User: The target is an RNA polymerase sigma factor 70 region 4 type 2 domain-containing protein from Caulobacteraceae.

Target sequence: MHISTENLELGGEEPSSERVLIVREDLSNLLLALEDMPPRRREILLLNRLDGLSYSQLAVRYGVTVSAIEKQMMKAIAHIHTRMGSHSDRTKS

Starting nanobody: QVQLQESGGGLVQAGGSLRLSCTTSGFTFRLYGFSWFRQAPGEEREFVGAINALGGSTYYADSVKGRFTISRDNAKNTFYLQMNSLKTEDTAVYYCAAAFLFLGQAKDAREWDYWGQGTQVTVSS

Folding the sequences together gives this model.
């Protein structure tokens, strides 16, 4: 997995100390959640969200339909929600 | 469960101002980017503007640049749309949306993960 902390801290308009503290805790939880994700799904998620590739560009890159990318993203987001969820619903696999 | 709820819509005269709020729960707010879309009767949902995750950079549709401002309050898990110099063309149902780790410039509604139910804004002449 190639998520860097730099990508999560870029371009802040928020107070730096509060932003850094929240990002570090969330980064640890995020990395754990992503570790369980199938590698192709994780790659699609990160290329869209961090690198800014559109669903259409991803469809071309992987030789699939836009609908297939949408489905991969839906599954990725559901996985993240399960692993990082609300405070009352946080669980470990 | 994830929830987004818009509030602050209503009737306002042209030239006036209105502030919409989107209160969120069920996810780690700081890790999400947020956007506003709007939909007038008989039209497709139109991108209005967004504030990205983490850094809070903002980005707007040309039709609203200079008049609308998006901001976020991480302590309240809430983000806002300040609408100034309103025009009758701004009349629409306004929707808030969220996307995990949004750092890009997505204007396509399909790329947003969670949605509110919408709030009506009516600008009278």

Every structure and binding outcome here is computed, not measured.

In the first trial, with each chain numbered sequentially, the binder gets Leu101 to Glu and Tyr114 to Lys, both in CDR3. Leu101 rests against target Leu30 and Leu50, and Tyr114 against target Ile77. Is this variant worth pursuing for predicted binding?

Advisor: No, it is predicted to bind far worse. No reliable pose emerges. Putting charges against hydrophobic residues is probably costly, though either substitution could be responsible.

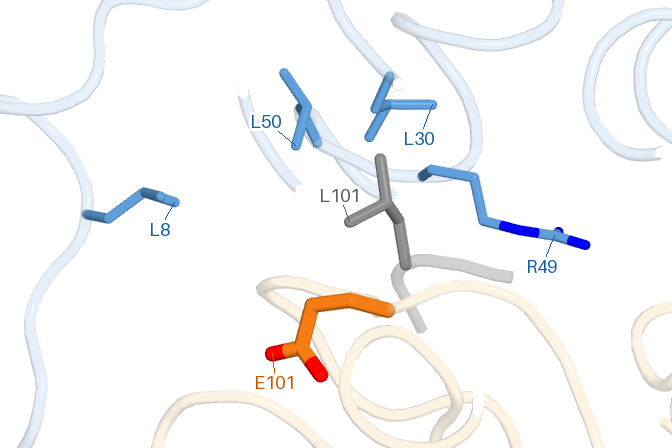
Leu101 to Glu near target Leu30 and Leu50, with the old side chain gray, the new one orange and target residues blue. Throughout, dashed lines are the polar contacts of just the one model drawn; the text follows the consensus of the predictions, so the two can differ.

User: Binder Arg30, in CDR1, touches target Ile22 near the similarly charged Arg19. Binder Leu103, in CDR3, contacts target Leu50 and pairs backbones with Arg49. Is Arg30 to Ser with Leu103 to Met predicted to be enhancing, neutral or detrimental?

Advisor: Enhancing, by prediction, making this the best design so far. The pose shifts, Ser30 only grazes Ile22, and Met103 keeps leucine's contacts. Relieving charge repulsion may help, but neither substitution is tested alone.

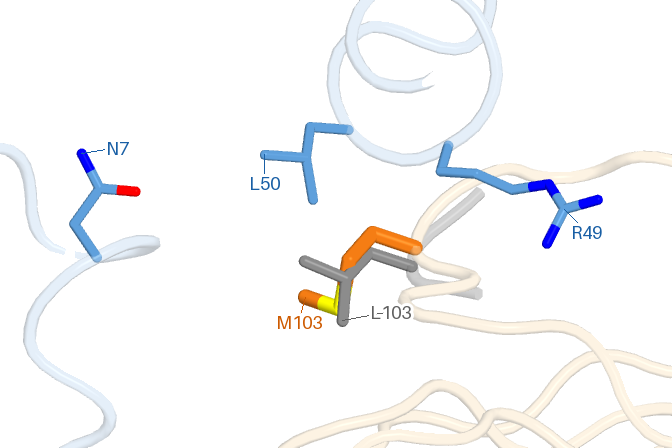
Leu103 to Met beside target Arg49 and Leu50.

User: Building on that, binder Phe102 in CDR3 only brushes target Arg49. Is Phe102 to Arg expected to engage the target more strongly?

Advisor: Yes, more strongly in the model, and this becomes the best design so far. In a shifted pose, Arg102 lies against target Asn48 and Arg49 and hydrogen-bonds to Asn48's side chain and backbone. Those bonds apparently outweigh the repulsion from Arg49.

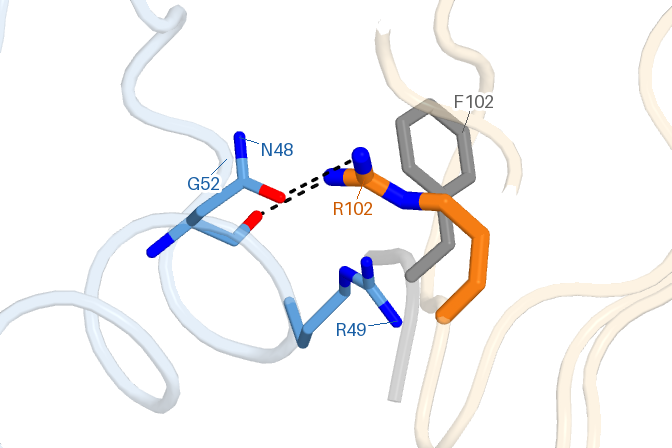
Phe102 to Arg beside target Asn48 and Arg49.

User: Binder Ser57, in CDR2, has no stable contact, while Asp113, in CDR3, forms a salt bridge with target Arg49 and touches Ile77. Is Ser57 to Arg with Asp113 to Tyr neutral for predicted binding?

Advisor: No, it is predicted to be strongly detrimental. The binder cannot be placed reliably. Losing the salt bridge is a plausible cause, though Arg57 may contribute.

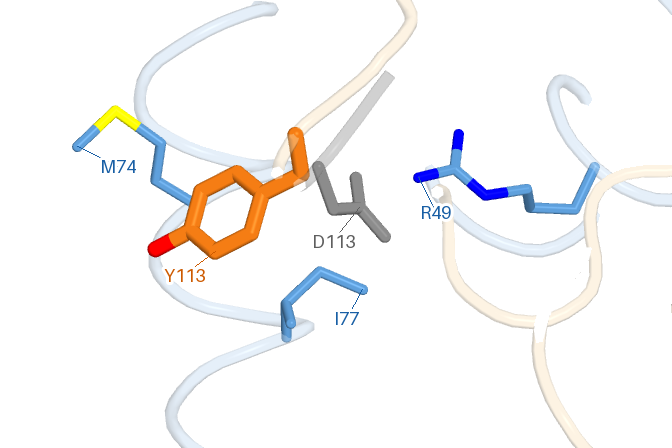
Asp113 to Tyr near target Arg49 and Ile77.

User: Binder Leu101 now skims target Leu46, Arg49 and Leu50, and Tyr114 still meets target Ile77. Rate Leu101 to Ile with Tyr114 to Asn as positive, negative or null for predicted affinity.

Advisor: Negative, most likely. Ile101 settles against target Leu30 and Leu50, but Asn114 only grazes target His81, and binder Phe100 loses target Leu45 as the pose moves. Lost packing may outweigh the hydrogen bonds gained elsewhere.

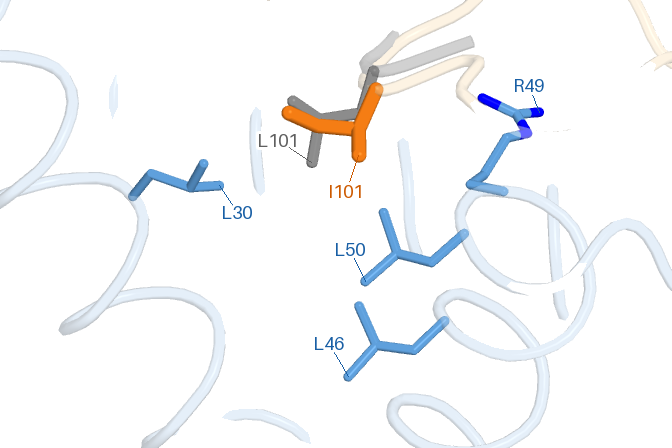
Leu101 to Ile near target Leu30 and Leu50.

User: Binder Leu54, in CDR2, brushes target Asn7 and Leu8, while Met103 contacts target Leu50 and Arg49's backbone. Does Leu54 to His with Met103 to Thr gain predicted affinity?

Advisor: No, predicted affinity is about unchanged, so neither is kept. His54 finds no lasting partner. Thr103 keeps the backbone pairing and adds hydrogen bonds to the backbones of target Arg49 and Leu50. These perhaps offset its lost packing and binder Phe100's separation from target Ile77.

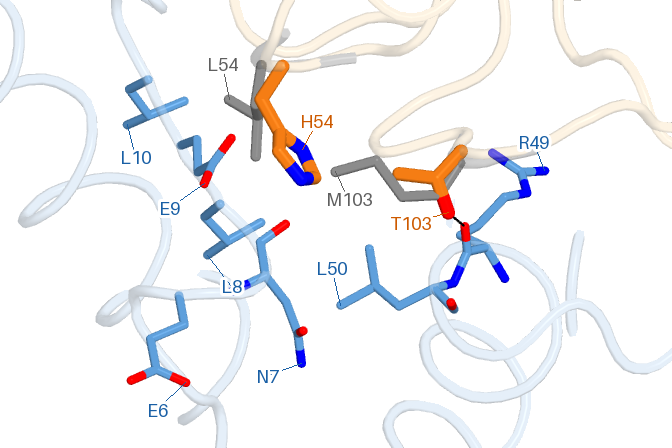
Met103 to Thr and Leu54 to His, with target Asn7, Leu8, Arg49 and Leu50.

User: Given that light contact with target Asn7 and Leu8, is Leu54 to Gly worth pursuing?

Advisor: Not for binding, which is predicted to stay about the same. The pose shifts and Gly54 skims target Glu9 and Val20. Leucine stays, though it seems to contribute little.

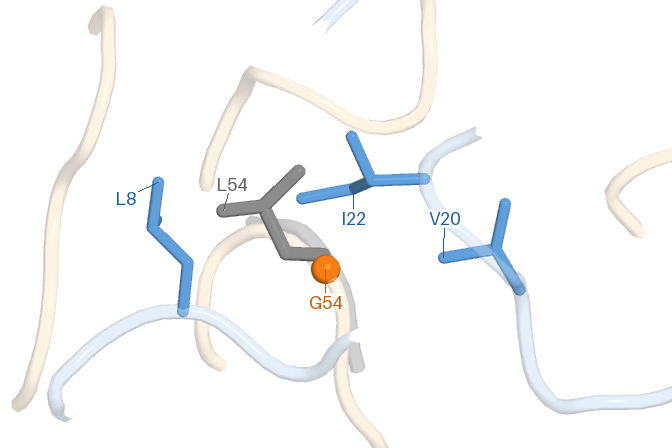
Leu54 to Gly near target Leu8, Val20 and Ile22.

User: Binder Arg102 and Glu111, both in CDR3, hydrogen-bond to target Asn48. Glu111 also lies against target Tyr55 and bonds to its backbone. How would you classify Arg102 to Asn with Glu111 to Ile?

Advisor: Severely detrimental to predicted affinity. In the altered pose, Asn102 hardly reaches target Arg49, to which Ile111 makes a backbone hydrogen bond. Dismantling the network around Asn48 and Tyr55 probably explains the drop.

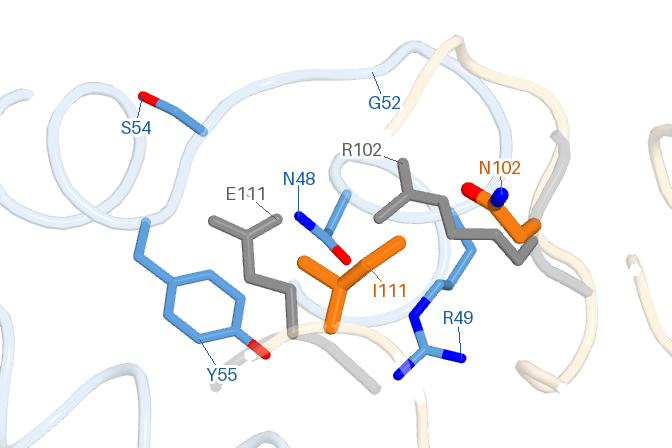
Glu111 to Ile and Arg102 to Asn, with target Asn48, Arg49 and Tyr55.

User: Binder Leu54 grazes target Asn7 and Leu8, and Asp113 pairs with target Arg49. Will Leu54 to Ile with Asp113 to Phe strengthen modelled binding?

Advisor: No, modelled binding is much weaker, with no dependable pose. Since position 54 tolerates other residues, removing aspartate's charge is the likelier cause.

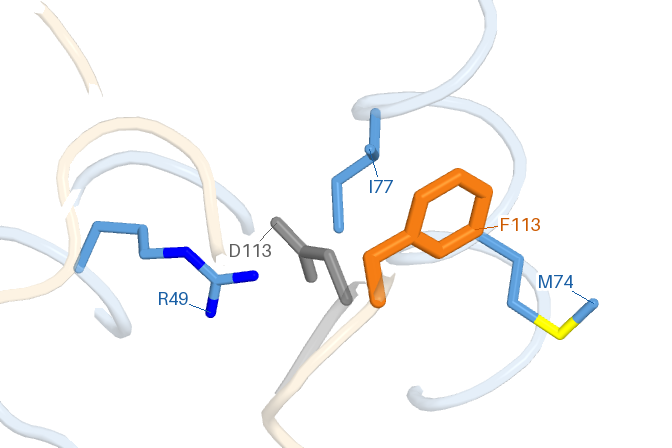
Asp113 to Phe near target Arg49, Met74 and Ile77.

User: Binder Gly55, in CDR2, has no consistent contact, and Ala99, in CDR3, just reaches target Arg49. Is Gly55 to His with Ala99 to Trp neutral?

Advisor: No, it is predicted to be very harmful. No convincing pose remains to explain why, but added bulk at either position might crowd the interface or distort a loop.

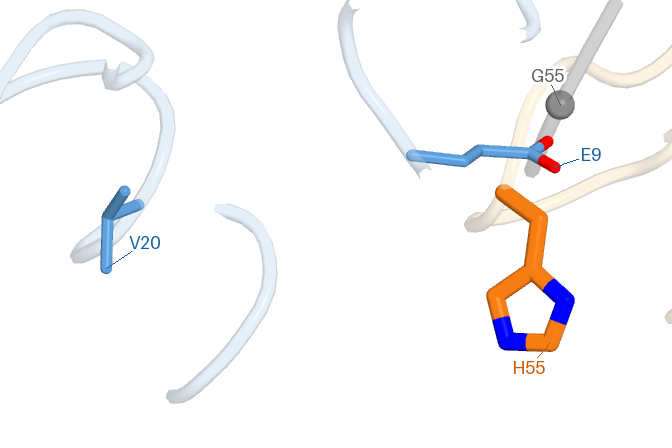
Gly55 to His near target Glu9 and Val20.

User: In the binder's CDR3, Arg110 and Asp113 form salt bridges with target Glu70 and Arg49, respectively. Rate Arg110 to Tyr with Asp113 to Tyr.

Advisor: Strongly negative for expected affinity. The model finds no trustworthy pose, plausibly because uncharged tyrosine can replace neither bridge.

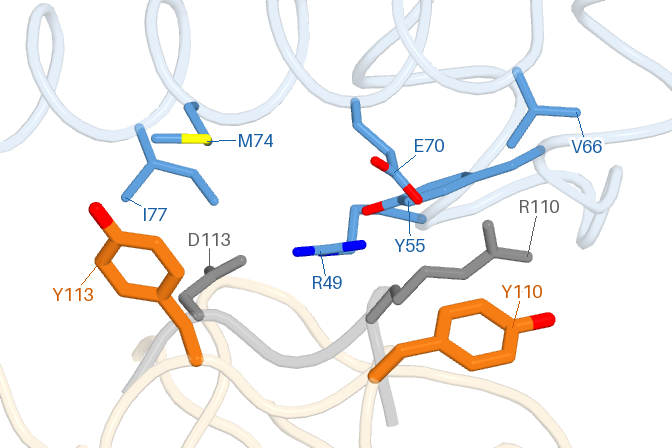
Asp113 to Tyr and Arg110 to Tyr, with target Arg49 and Glu70.

User: Binder Leu31, in CDR1, lightly touches target Leu30 and Met84. Is Leu31 to Tyr a predicted gain-of-affinity substitution?

Advisor: No, computed affinity is essentially unchanged, so leucine stays. With the pose shifted, Tyr31 lies against target Asp26, Leu30 and Met84 and hydrogen-bonds to the backbones of Asp26 and Leu27. The contacts don't explain the lack of gain.

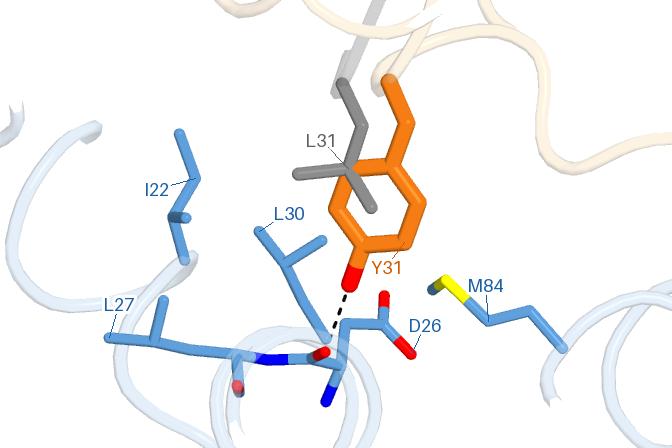
Leu31 to Tyr among target Asp26, Leu27, Leu30 and Met84.

User: Binder Gly26, in CDR1, grazes target His81. Is Gly26 to Thr worth pursuing?

Advisor: No, it is predicted to bind worse. Thr26 holds no contact, and the binder moves, its Phe27 gaining target Met84 while its Phe100 loses target Leu45. Glycine may permit a loop shape that threonine resists.

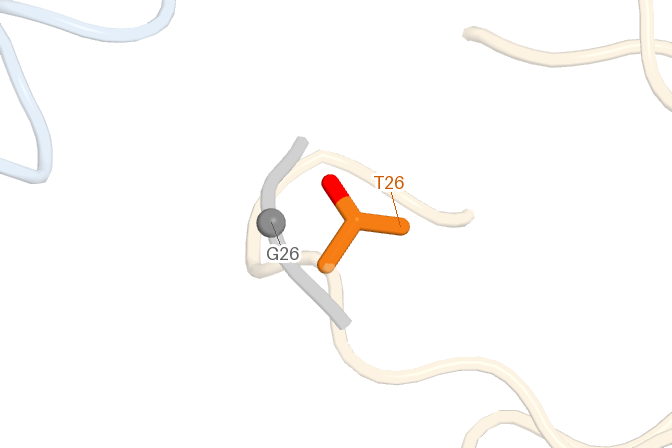
Gly26 to Thr, with no target residue close enough to draw.

User: Binder Arg102 bonds to target Asn48 and lies along Arg49. How would you classify Arg102 to Tyr?

Advisor: Detrimental, by prediction. The pose shifts, and Tyr102 merely brushes Arg49, as phenylalanine does. Neither ring seems able to replace arginine's hydrogen bonds.

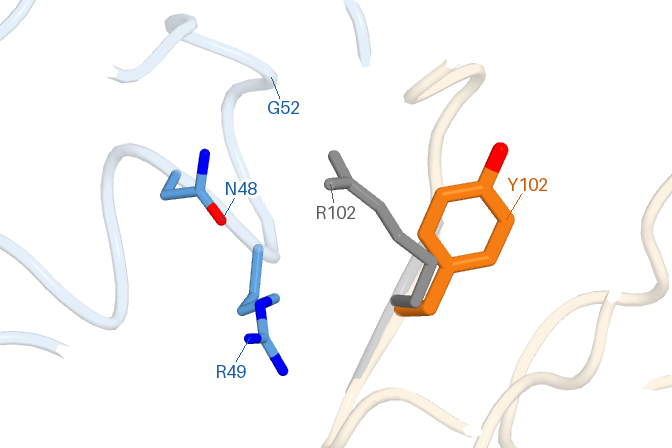
Arg102 to Tyr beside target Asn48 and Arg49.

User: Binder Glu111 bonds to target Asn48 and Tyr55's backbone. Will Glu111 to Leu tighten predicted binding?

Advisor: No, predicted binding is far weaker. Leu111 has no stable partner, and the displaced binder loses Arg102's bond to target Asn48, Arg110's bridge to target Glu70 and Phe100's contact with target Leu30. Glutamate probably anchors the loop by accepting hydrogen bonds, which leucine's side chain cannot do.

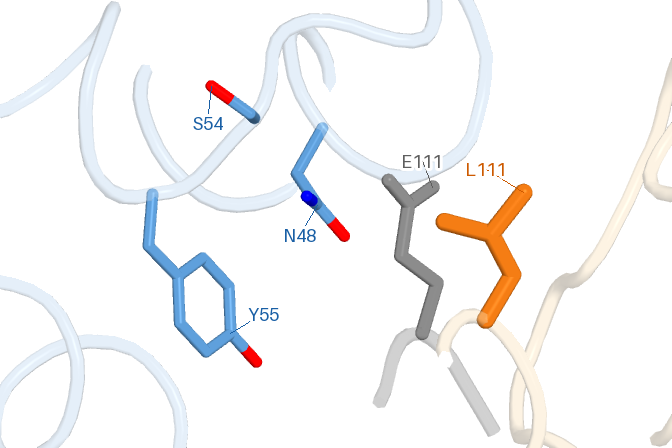
Glu111 to Leu near target Asn48, Ser54 and Tyr55.

User: Binder Phe100, in CDR3, nestles among target Leu30, Leu45, Ile77 and Ile80, with a backbone hydrogen bond to Arg49. Is Phe100 to Tyr neutral?

Advisor: No, it is predicted to be detrimental. Tyr100 keeps the bond but loses Leu30 and Leu45, and binder Tyr114 leaves target Ile77 as the pose shifts. The hydroxyl probably suits this hydrophobic pocket between helices poorly.

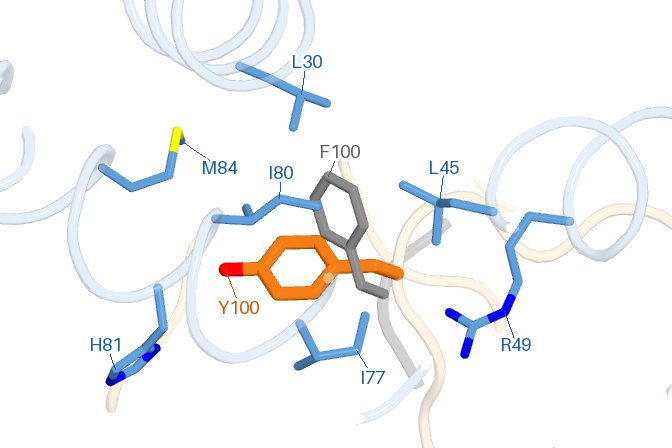
Phe100 to Tyr among target Leu30, Leu45, Ile77 and Ile80.

User: Binder Ala99 makes only slight contact with target Arg49. Rate Ala99 to Ser.

Advisor: Strongly negative for predicted affinity. Ser99 gains a hydrogen bond to Arg49, so the contacts don't account for the loss.

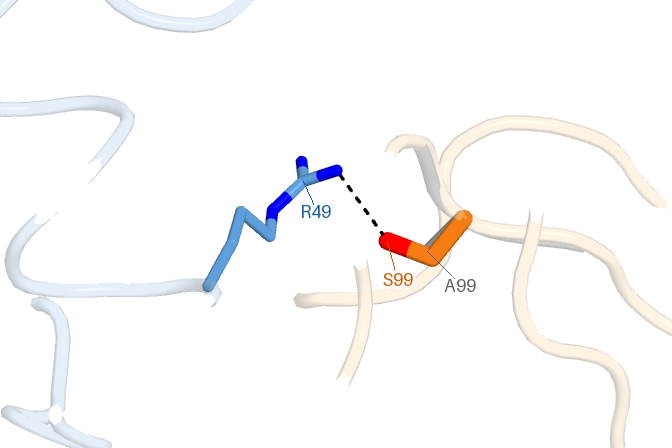
Ala99 to Ser beside target Arg49.

User: Binder Gly26 skims target His81, while binder Asn52, in CDR2, has no regular partner. Does Gly26 to Lys with Asn52 to His gain predicted affinity?

Advisor: No, it reduces predicted affinity. Neither new residue holds a contact. The shifted binder gains hydrogen bonds to target His81 and Arg49, but its Phe100 again loses target Leu45, which may matter more.

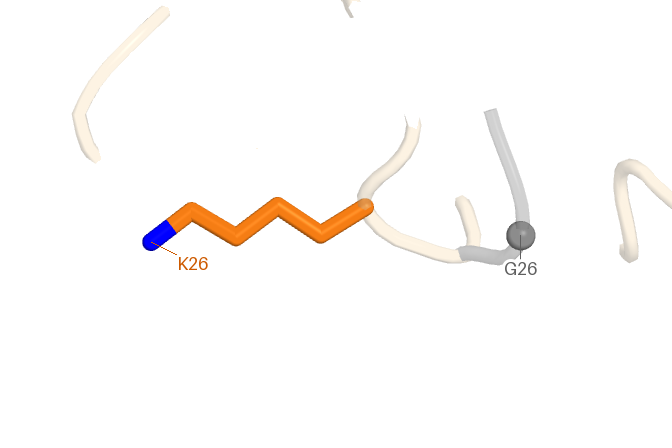
Gly26 to Lys, with the old binder laid onto the new pose and no target residue close enough to draw.

User: Which design is best overall, and what does this target want?

Advisor: The best carries Arg30 to Ser, Phe102 to Arg and Leu103 to Met, and is predicted to bind far better than the start, with a confidently modelled interface.

Its sequence: QVQLQESGGGLVQAGGSLRLSCTTSGFTFSLYGFSWFRQAPGEEREFVGAINALGGSTYYADSVKGRFTISRDNAKNTFYLQMNSLKTEDTAVYYCAAAFLRMGQAKDAREWDYWGQGTQVTVSS

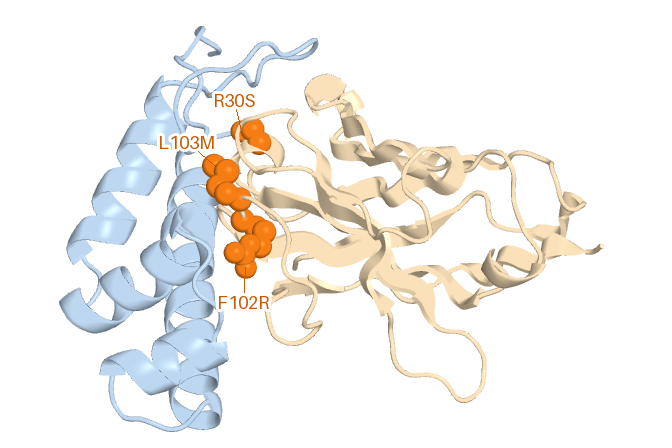
The final complex, target pale blue and binder pale orange, with the substituted side chains as orange spheres.

The predictions favor an interface carried by CDR3. For hydrophobic packing, binder Phe100 fills the pocket of target Leu30, Leu45, Ile77 and Ile80, while Tyr114 covers target Ile77. For polar anchoring, binder Arg102 and Glu111 hydrogen-bond to target Asn48, and binder Asp113 and Arg110 pair with target Arg49 and Glu70. Binder position 103 bonds through its backbone and accepts several side chains, and positions 31 and 54 also tolerate change.

The predictions favor keeping binder Gly26 and Ala99 as well. They argue against adding a hydroxyl at 99 or 100, placing an aromatic ring at 102, or trading the acids at 111 and 113 for hydrophobic side chains.